A protein surface that mixes hydrophobic side chains with charged ones poses a chemical problem: a binder must cover the greasy parts without stripping water from charges it cannot satisfy. The target here, a bacterial DUF1491 family protein, presented such a surface, built from helices, strands and loops.

Target sequence: MRVTTDFWVSALLRRVFSAGGFAAIVKRGATEAGAVFVMSRNRLGETALYGPAPQTSYDSARPDERHFSPLNVGEDTAALEARLEKEKRFDPDIWVVEIEAGQTPVEELISIAKL

Starting binder, a 121-residue nanobody: EVQLVESGGRLVRTGGSLRLSCAASGFTFSSSYMGWFRQAPGKEREVVAAIGPSGDFIWHADFVKGRFTISRDNAKNTVYLQMNSLKPEDTAVYYCAALRVLEMVRAGFYWGQGTQVTVSS

Structure prediction before any mutation:
Amino acid sequence: MRVTTDFWVSALLRRVFSAGGFAAIVKRGATEAGAVFVMSRNRLGETALYGPAPQTSYDSARPDERHFSPLNVGEDTAALEARLEKEKRFDPDIWVVEIEAGQTPVEELISIAKL
Amino acid sequence: EVQLVESGGRLVRTGGSLRLSCAASGFTFSSSYMGWFRQAPGKEREVVAAIGPSGDFIWHADFVKGRFTISRDNAKNTVYLQMNSLKPEDTAVYYCAALRVLEMVRAGFYWGQGTQVTVSS
Repeated sequence: MRVTTDFWVSALLRRVFSAGGFAAIVKRGATEAGAVFVMSRNRLGETALYGPAPQTSYDSARPDERHFSPLNVGEDTAALEARLEKEKRFDPDIWVVEIEAGQTPVEELISIAKL
Repeated sequence: EVQLVESGGRLVRTGGSLRLSCAASGFTFSSSYMGWFRQAPGKEREVVAAIGPSGDFIWHADFVKGRFTISRDNAKNTVYLQMNSLKPEDTAVYYCAALRVLEMVRAGFYWGQGTQVTVSS
């Protein structure tokens, strides 16, 4: 990967703000290569958690693109928090980014793997 | 609890300048993202500018780029919006907003009560 995780996350924040949404880094991870987890909230108040998609979904022609898979943690905020605490304990180098989508849905702001 | 108090809004002439301030309390200001939003009568609230905790992330909406500058002073728990070359279409209530950065997962923004900026022709 030519792009550090720090740079990639910064670009995501700019993309979200440009689309009328809000974003913040909730937890900083490893600058070079930390995995990224995304919490989202849409205009209806529905929350979701996304983690890195399996490596087989990556396109070698797009080496800087990150793909995400929904983590099936239910709709409960406590369940999302528990899953993120588990992920942070397992890998302290992960990044956590919060996105509150405006009119542009999160599916247009991050690449969600098909399957 | 979280408090955000905007000040500095007033009537100014087209081409004038104005500096808005937002005093923050009730959270760890130096670890939060801050933003300025505005709402004109009959319009939806829109993002004007955003700034990261250390000030190394800065974003301005295209409609104010080159004219407005967001900044922060973490020693004073204050975020600013310097507004230059003001136009009548900048007339709005300006709101300070905080995106709290916590070790916990939490969605949501905190808003001030707003300060009125009016730009006359």

All structures and outcomes were computed, not measured by experiment. Numbering runs sequentially along each chain, without an antibody scheme. Every mutation was made in the binder, on the best design so far, and only improvements were carried forward.

## Round 1: position 107

The mutation was A to S at position 107 in CDR3, where alanine grazed target R41 and E98. With this change, the binder was predicted to bind as before. Serine reached those residues just as faintly, so its hydroxyl apparently added little.

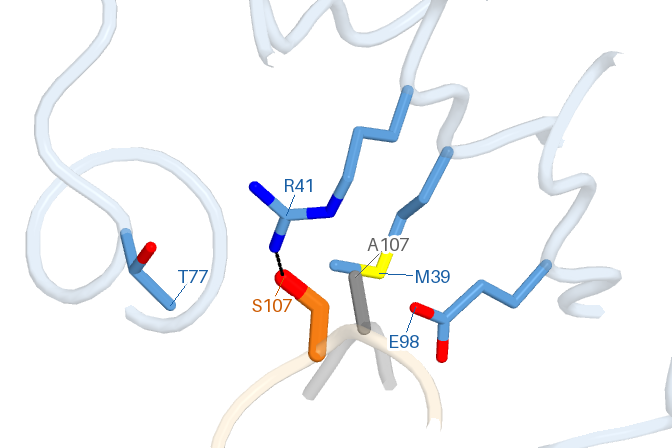
A to S at position 107, with the old side chain gray, the new one orange, and target M39, R41, T77 and E98 blue. In every panel, a dashed line is a polar contact in that particular model; the text follows the consensus of the predictions, so the two can differ.

## Round 2: position 59

W to T at position 59 replaced a CDR2 tryptophan lying against target helix residues R14, F17 and S18. The calculations indicated that this disfavored complex formation. No reliable pose emerged, but threonine was probably too small to cover the same stretch of helix.

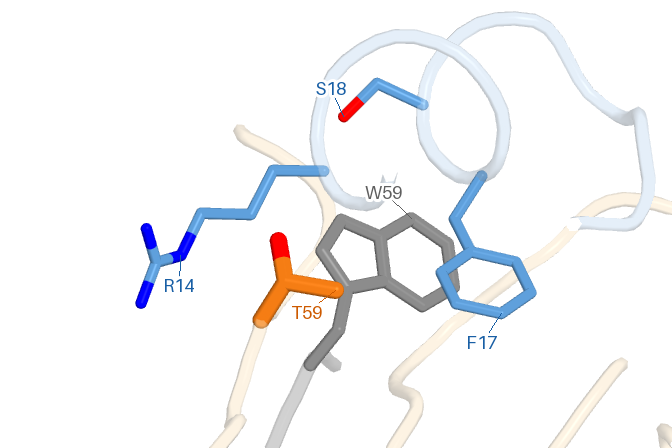
W to T at position 59, beside target R14, F17 and S18.

## Round 3: position 33

Y to W at position 33 changed a CDR1 residue resting on target L13, A24 and I25. The computed verdict was better, and W33 was kept. Tryptophan retained those contacts and hydrogen-bonded to the backbone of target I25, while binder F57 gained contact with target S10. The indole plausibly suited this spot by combining a broad hydrophobic face with an NH donor.

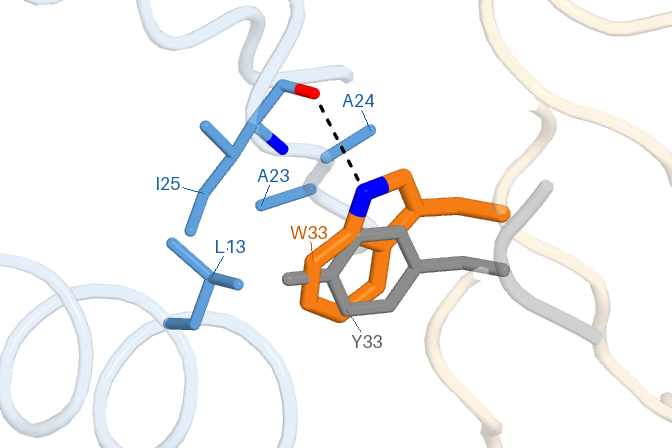
Y to W at position 33, beside target L13, A23, A24 and I25.

## Round 4: position 99

L to G at position 99 removed a CDR3 side chain that contacted target F22, A23, A24 and E98. Here, predicted binding improved, and G99 was carried forward. Glycine only skimmed target F22 and A24, but binder F109 now reached target A23, A24 and E98. The vacated space may have let that ring settle closer.

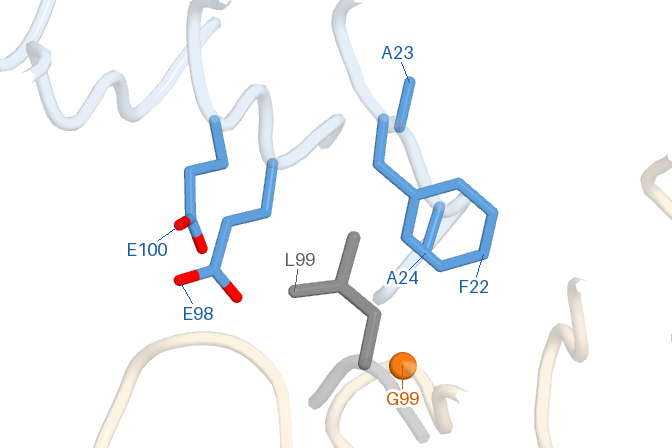
L to G at position 99, near target F22, A23, A24 and E98.

## Round 5: position 107

A to S at position 107 was tried again, with alanine now brushing target R41, T77, E81 and E98. Modelled affinity was on a par with the best design so far, so alanine stayed. Serine formed a hydrogen bond to target R41, which perhaps only repaid the cost of displacing water.

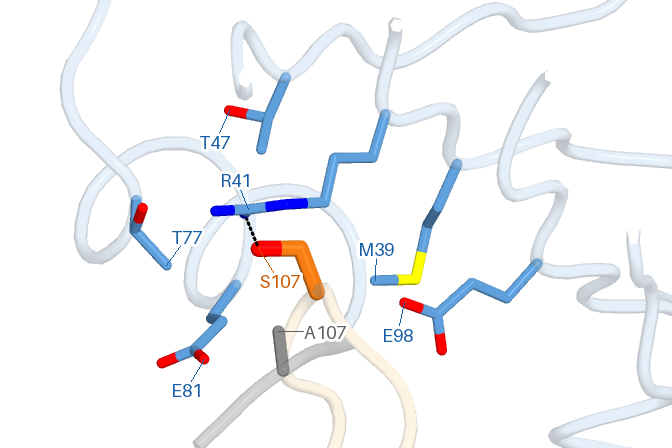
A to S at position 107, near target R41, T77, E81 and E98.

## Round 6: position 58

I to T at position 58 altered a CDR2 residue whose backbone hydrogen-bonded to target R14. Computed target engagement was comparable, and isoleucine was retained. The bond survived, although binder F57 lost contact with target L13. Because position 58 worked through its backbone, the side chain probably mattered little.

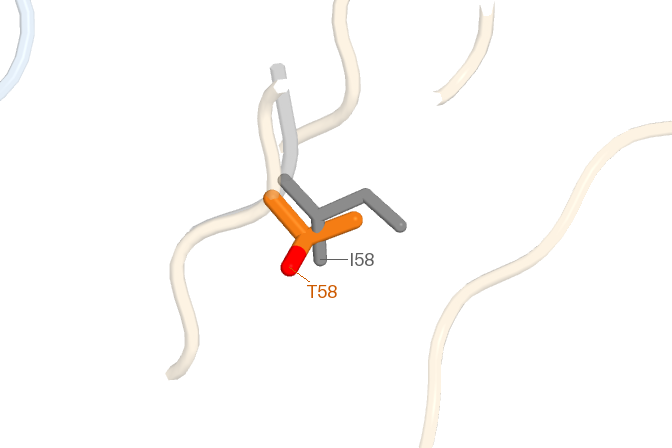
I to T at position 58, with no target residue close enough to draw.

## Round 7: position 97

A to M at position 97 lengthened a CDR3 residue that scarcely reached target F22. The variant was expected to bind about as tightly as before and was not adopted. Methionine rested against target F22, and binder W59 picked up contact with target S18. These added contacts did not explain the unchanged result.

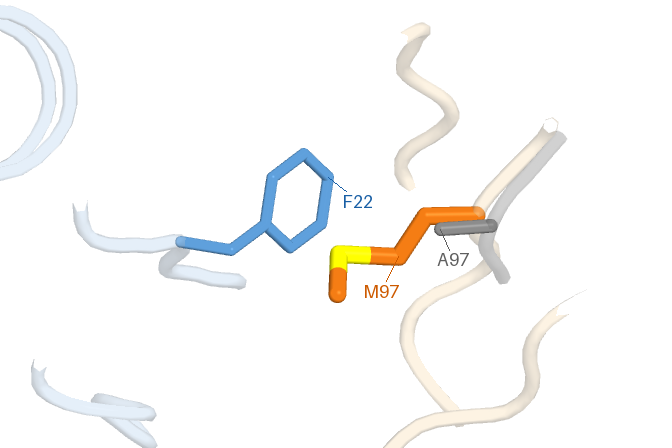
A to M at position 97, beside target F22.

## Round 8: position 50

A to S at position 50 added a hydroxyl where a CDR2 alanine sat against target F17. By calculation, this strongly disfavored complex formation. The variant could not be placed with confidence. A likely reason was that a polar group fitted poorly against the aromatic ring, with little room and no hydrogen-bond partner.

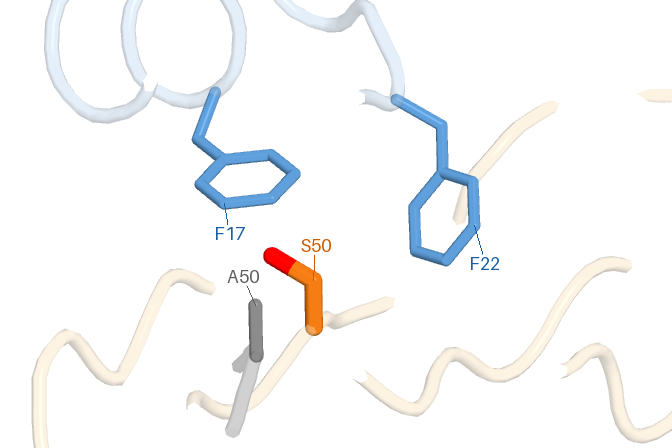
A to S at position 50, beside target F17 and F22.

## Round 9: positions 99, 106 and 107

Three CDR3 mutations came together: G to L at position 99, R to P at position 106, and A to F at position 107. Glycine had lightly touched target F22 and A24, arginine had no lasting contact, and alanine had grazed target R41, T77, E81 and E98. The prediction came out better, and all three were kept.

L99 again covered target F22, A23, A24 and E98, and P106 met target M39, L80 and E81. F107 lay among target M39, S40, R41, T47, L80 and E98, with backbone hydrogen bonds to R41 and E98. Binder A50, W59 and V101 gained contact with target F22, S18 and V26, respectively. In exchange, binder G108 lost its backbone hydrogen bond to target E98, and binder F109 left target A23 and A24. Filling the patch around target M39 and L80 plausibly outweighed those losses, but this round could not assign credit to any one mutation.

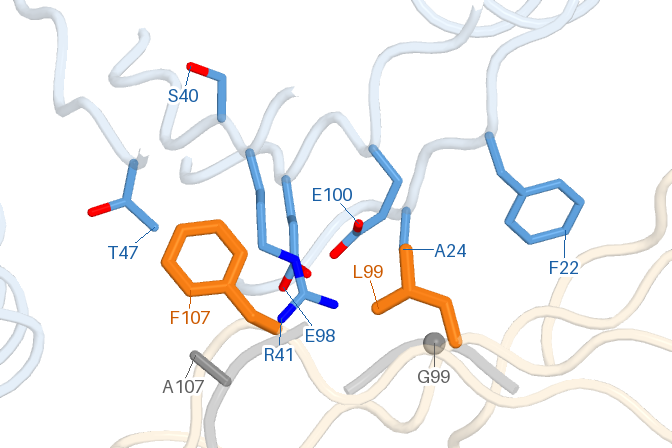
A to F at position 107 and G to L at position 99, near target F22, A24, S40, R41, T47 and E98.

## Round 10: position 99

L to T at position 99 shortened the side chain spanning target F22, A23, A24 and E98. This time, predicted binding got worse. Threonine held only target F22 and A24; binder A50 lost target F22, and binder P106 lost target M39 and E81. Threonine perhaps offered neither leucine's hydrophobic reach nor the room left by glycine, though glycine had been tested with a different CDR3.

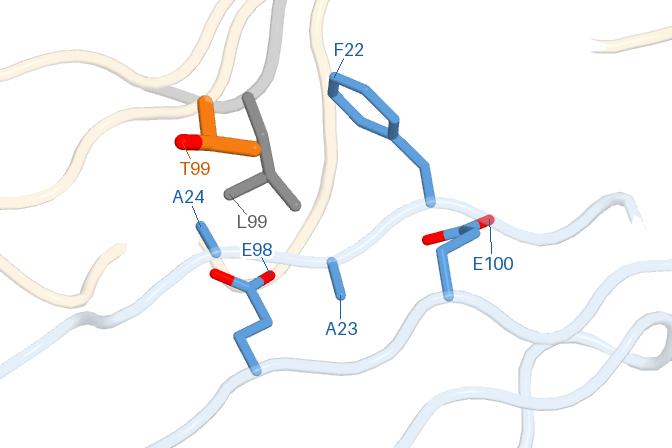
L to T at position 99, near target F22, A23, A24 and E98.

## Round 11: positions 33, 50 and 109

This round combined W to I at position 33, A to F at position 50, and F to R at position 109. Tryptophan had contacted target L13, A24 and I25; alanine, target F17 and F22; and phenylalanine, target F22 and E100. The variant showed a large loss in modelled affinity and gave no dependable pose. Lost aromatic surface, crowding at position 50 and the new charge were all possible causes that could not be separated.

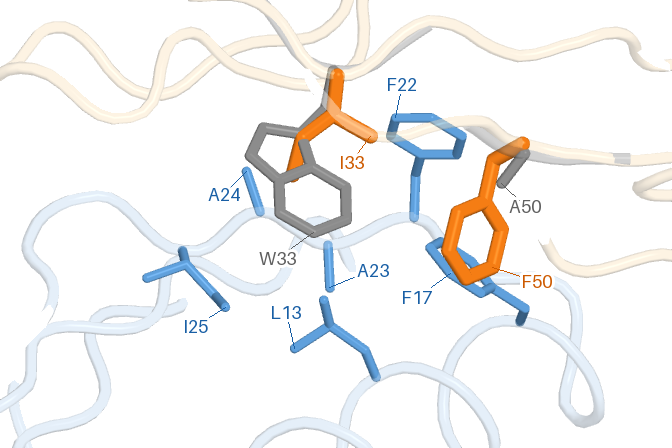
A to F at position 50 and W to I at position 33, laid onto the earlier design's pose near target L13, F17, F22, A24 and I25.

## Round 12: position 107

F to Q at position 107 replaced the ring nestled among target M39, S40, R41, T47, L80 and E98. Computed engagement fell relative to the best design so far. Glutamine merely brushed target E98 and E100, and the backbone hydrogen bonds disappeared. This single change suggested that the ring both filled the patch and held the loop in bonding position.

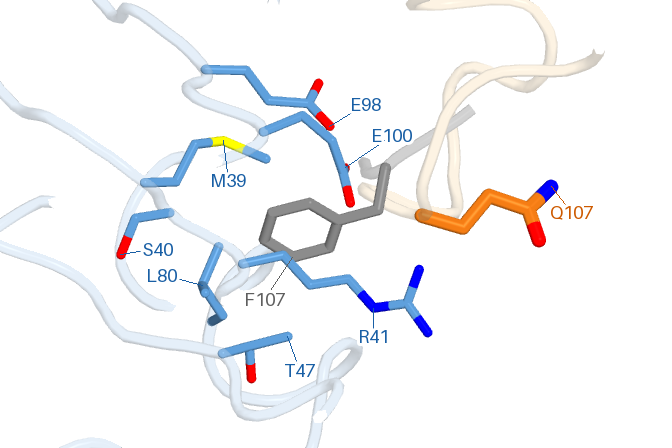
F to Q at position 107, near target M39, R41, T47, L80, E98 and E100.

## Round 13: positions 33, 57 and 107

The mutations were W to Y at position 33, F to K at position 57, and F to A at position 107. W33 had contacted target L13, A24 and I25; F57, target S10, L13, R14 and F17; and F107, the patch around target M39 and R41. Together they were predicted to make binding far looser.

The pose shifted. Y33 moved to target F22 and E100, K57 formed a salt bridge with target E98, and A107 skimmed target R43 and Q103. Binder V47 traded target G20 for F17, binder I58 lost its bond to target R14, and binder W59 left target S18. The salt bridge apparently could not compensate for the disrupted aromatic packing, although no single mutation could be blamed.

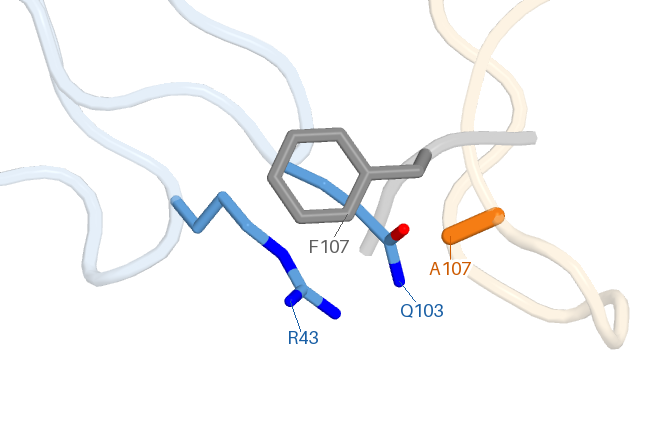
F to A at position 107, with the old binder laid onto the new pose near target R43 and Q103.

## Round 14: position 102

L to G at position 102 removed a CDR3 side chain with no persistent target contact. The calculations found this neutral toward complex formation, and leucine stayed. Glycine made no regular contact either, suggesting that the position lay outside the interface.

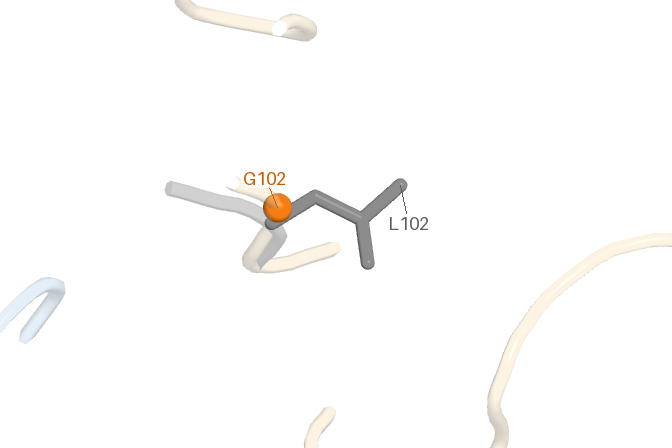
L to G at position 102, with no target residue close enough to draw.

## Round 15: position 59

W to V at position 59 exchanged the indole on target R14, F17 and S18 for a small branched side chain. The computed verdict was far worse, with no trustworthy pose. Hydrophobicity alone seemed insufficient: valine, like threonine, lacked a broad, flat face.

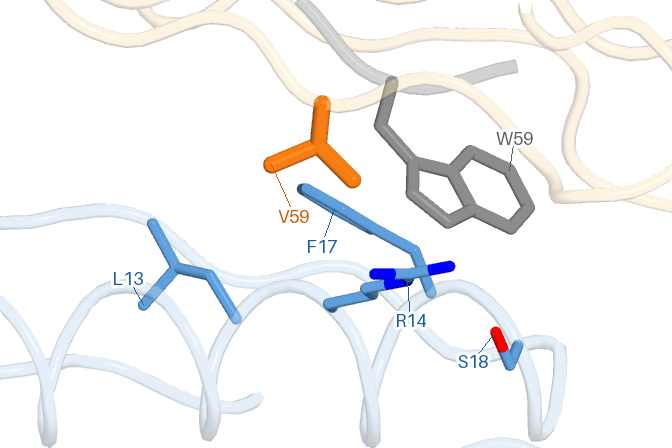
W to V at position 59, beside target L13, R14, F17 and S18.

## Round 16: position 59

W to R at position 59 put a long, charged side chain in place of the same indole on target R14, F17 and S18. Predicted binding became much worse, and the pose was again uncertain. Loss of the ring probably hurt all the replacements here, and repulsion from target R14 may have added to arginine's cost.

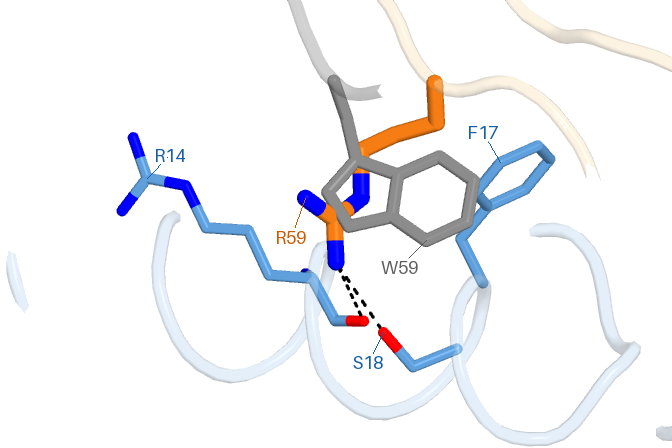
W to R at position 59, beside target R14, F17 and S18.

## The best design and what the target favored

The design from round 9 was the best overall, ranking far above the start with a confidently predicted interface. It differed by Y to W at position 33, R to P at position 106, and A to F at position 107; position 99 had returned to leucine.

Final sequence: EVQLVESGGRLVRTGGSLRLSCAASGFTFSSSWMGWFRQAPGKEREVVAAIGPSGDFIWHADFVKGRFTISRDNAKNTVYLQMNSLKPEDTAVYYCAALRVLEMVPFGFYWGQGTQVTVSS

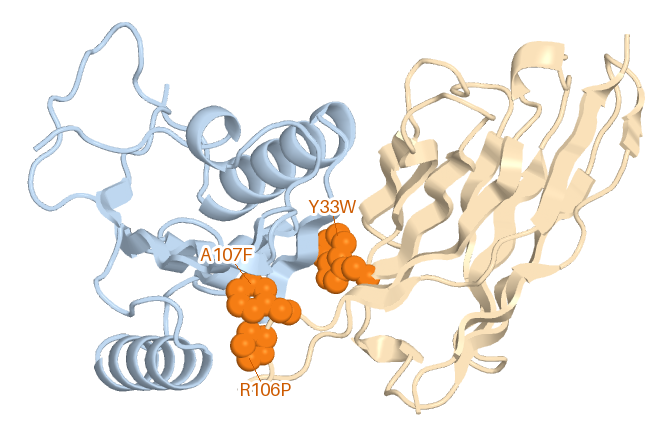
The whole final complex, with the target pale blue, the binder pale orange, and side chains that differ from the start as orange spheres.

The predictions favored broad aromatic side chains on and beside the target helix bearing L13, R14 and F17: tryptophan at binder positions 33 and 59, with a small, nonpolar alanine at 50. Binder F57 covered the same helix and binder F109 lay on target F22 and E100, although neither was tested alone. In CDR3, the predictions favored phenylalanine at 107 against target M39, R41 and L80, accompanied by a proline at 106 whose own contribution was never isolated. Position 99 depended on context, with glycine preferred to leucine in the earlier loop and leucine to threonine in the final one.

The predictions argued against small or charged residues at binder position 59, a hydroxyl at 50, and glutamine in place of the ring at 107. Changes tried at 58, 97 and 102 made little difference. Overall, they favored well-fitted aromatic and hydrophobic surface, supported by backbone hydrogen bonds, over added polar side chains.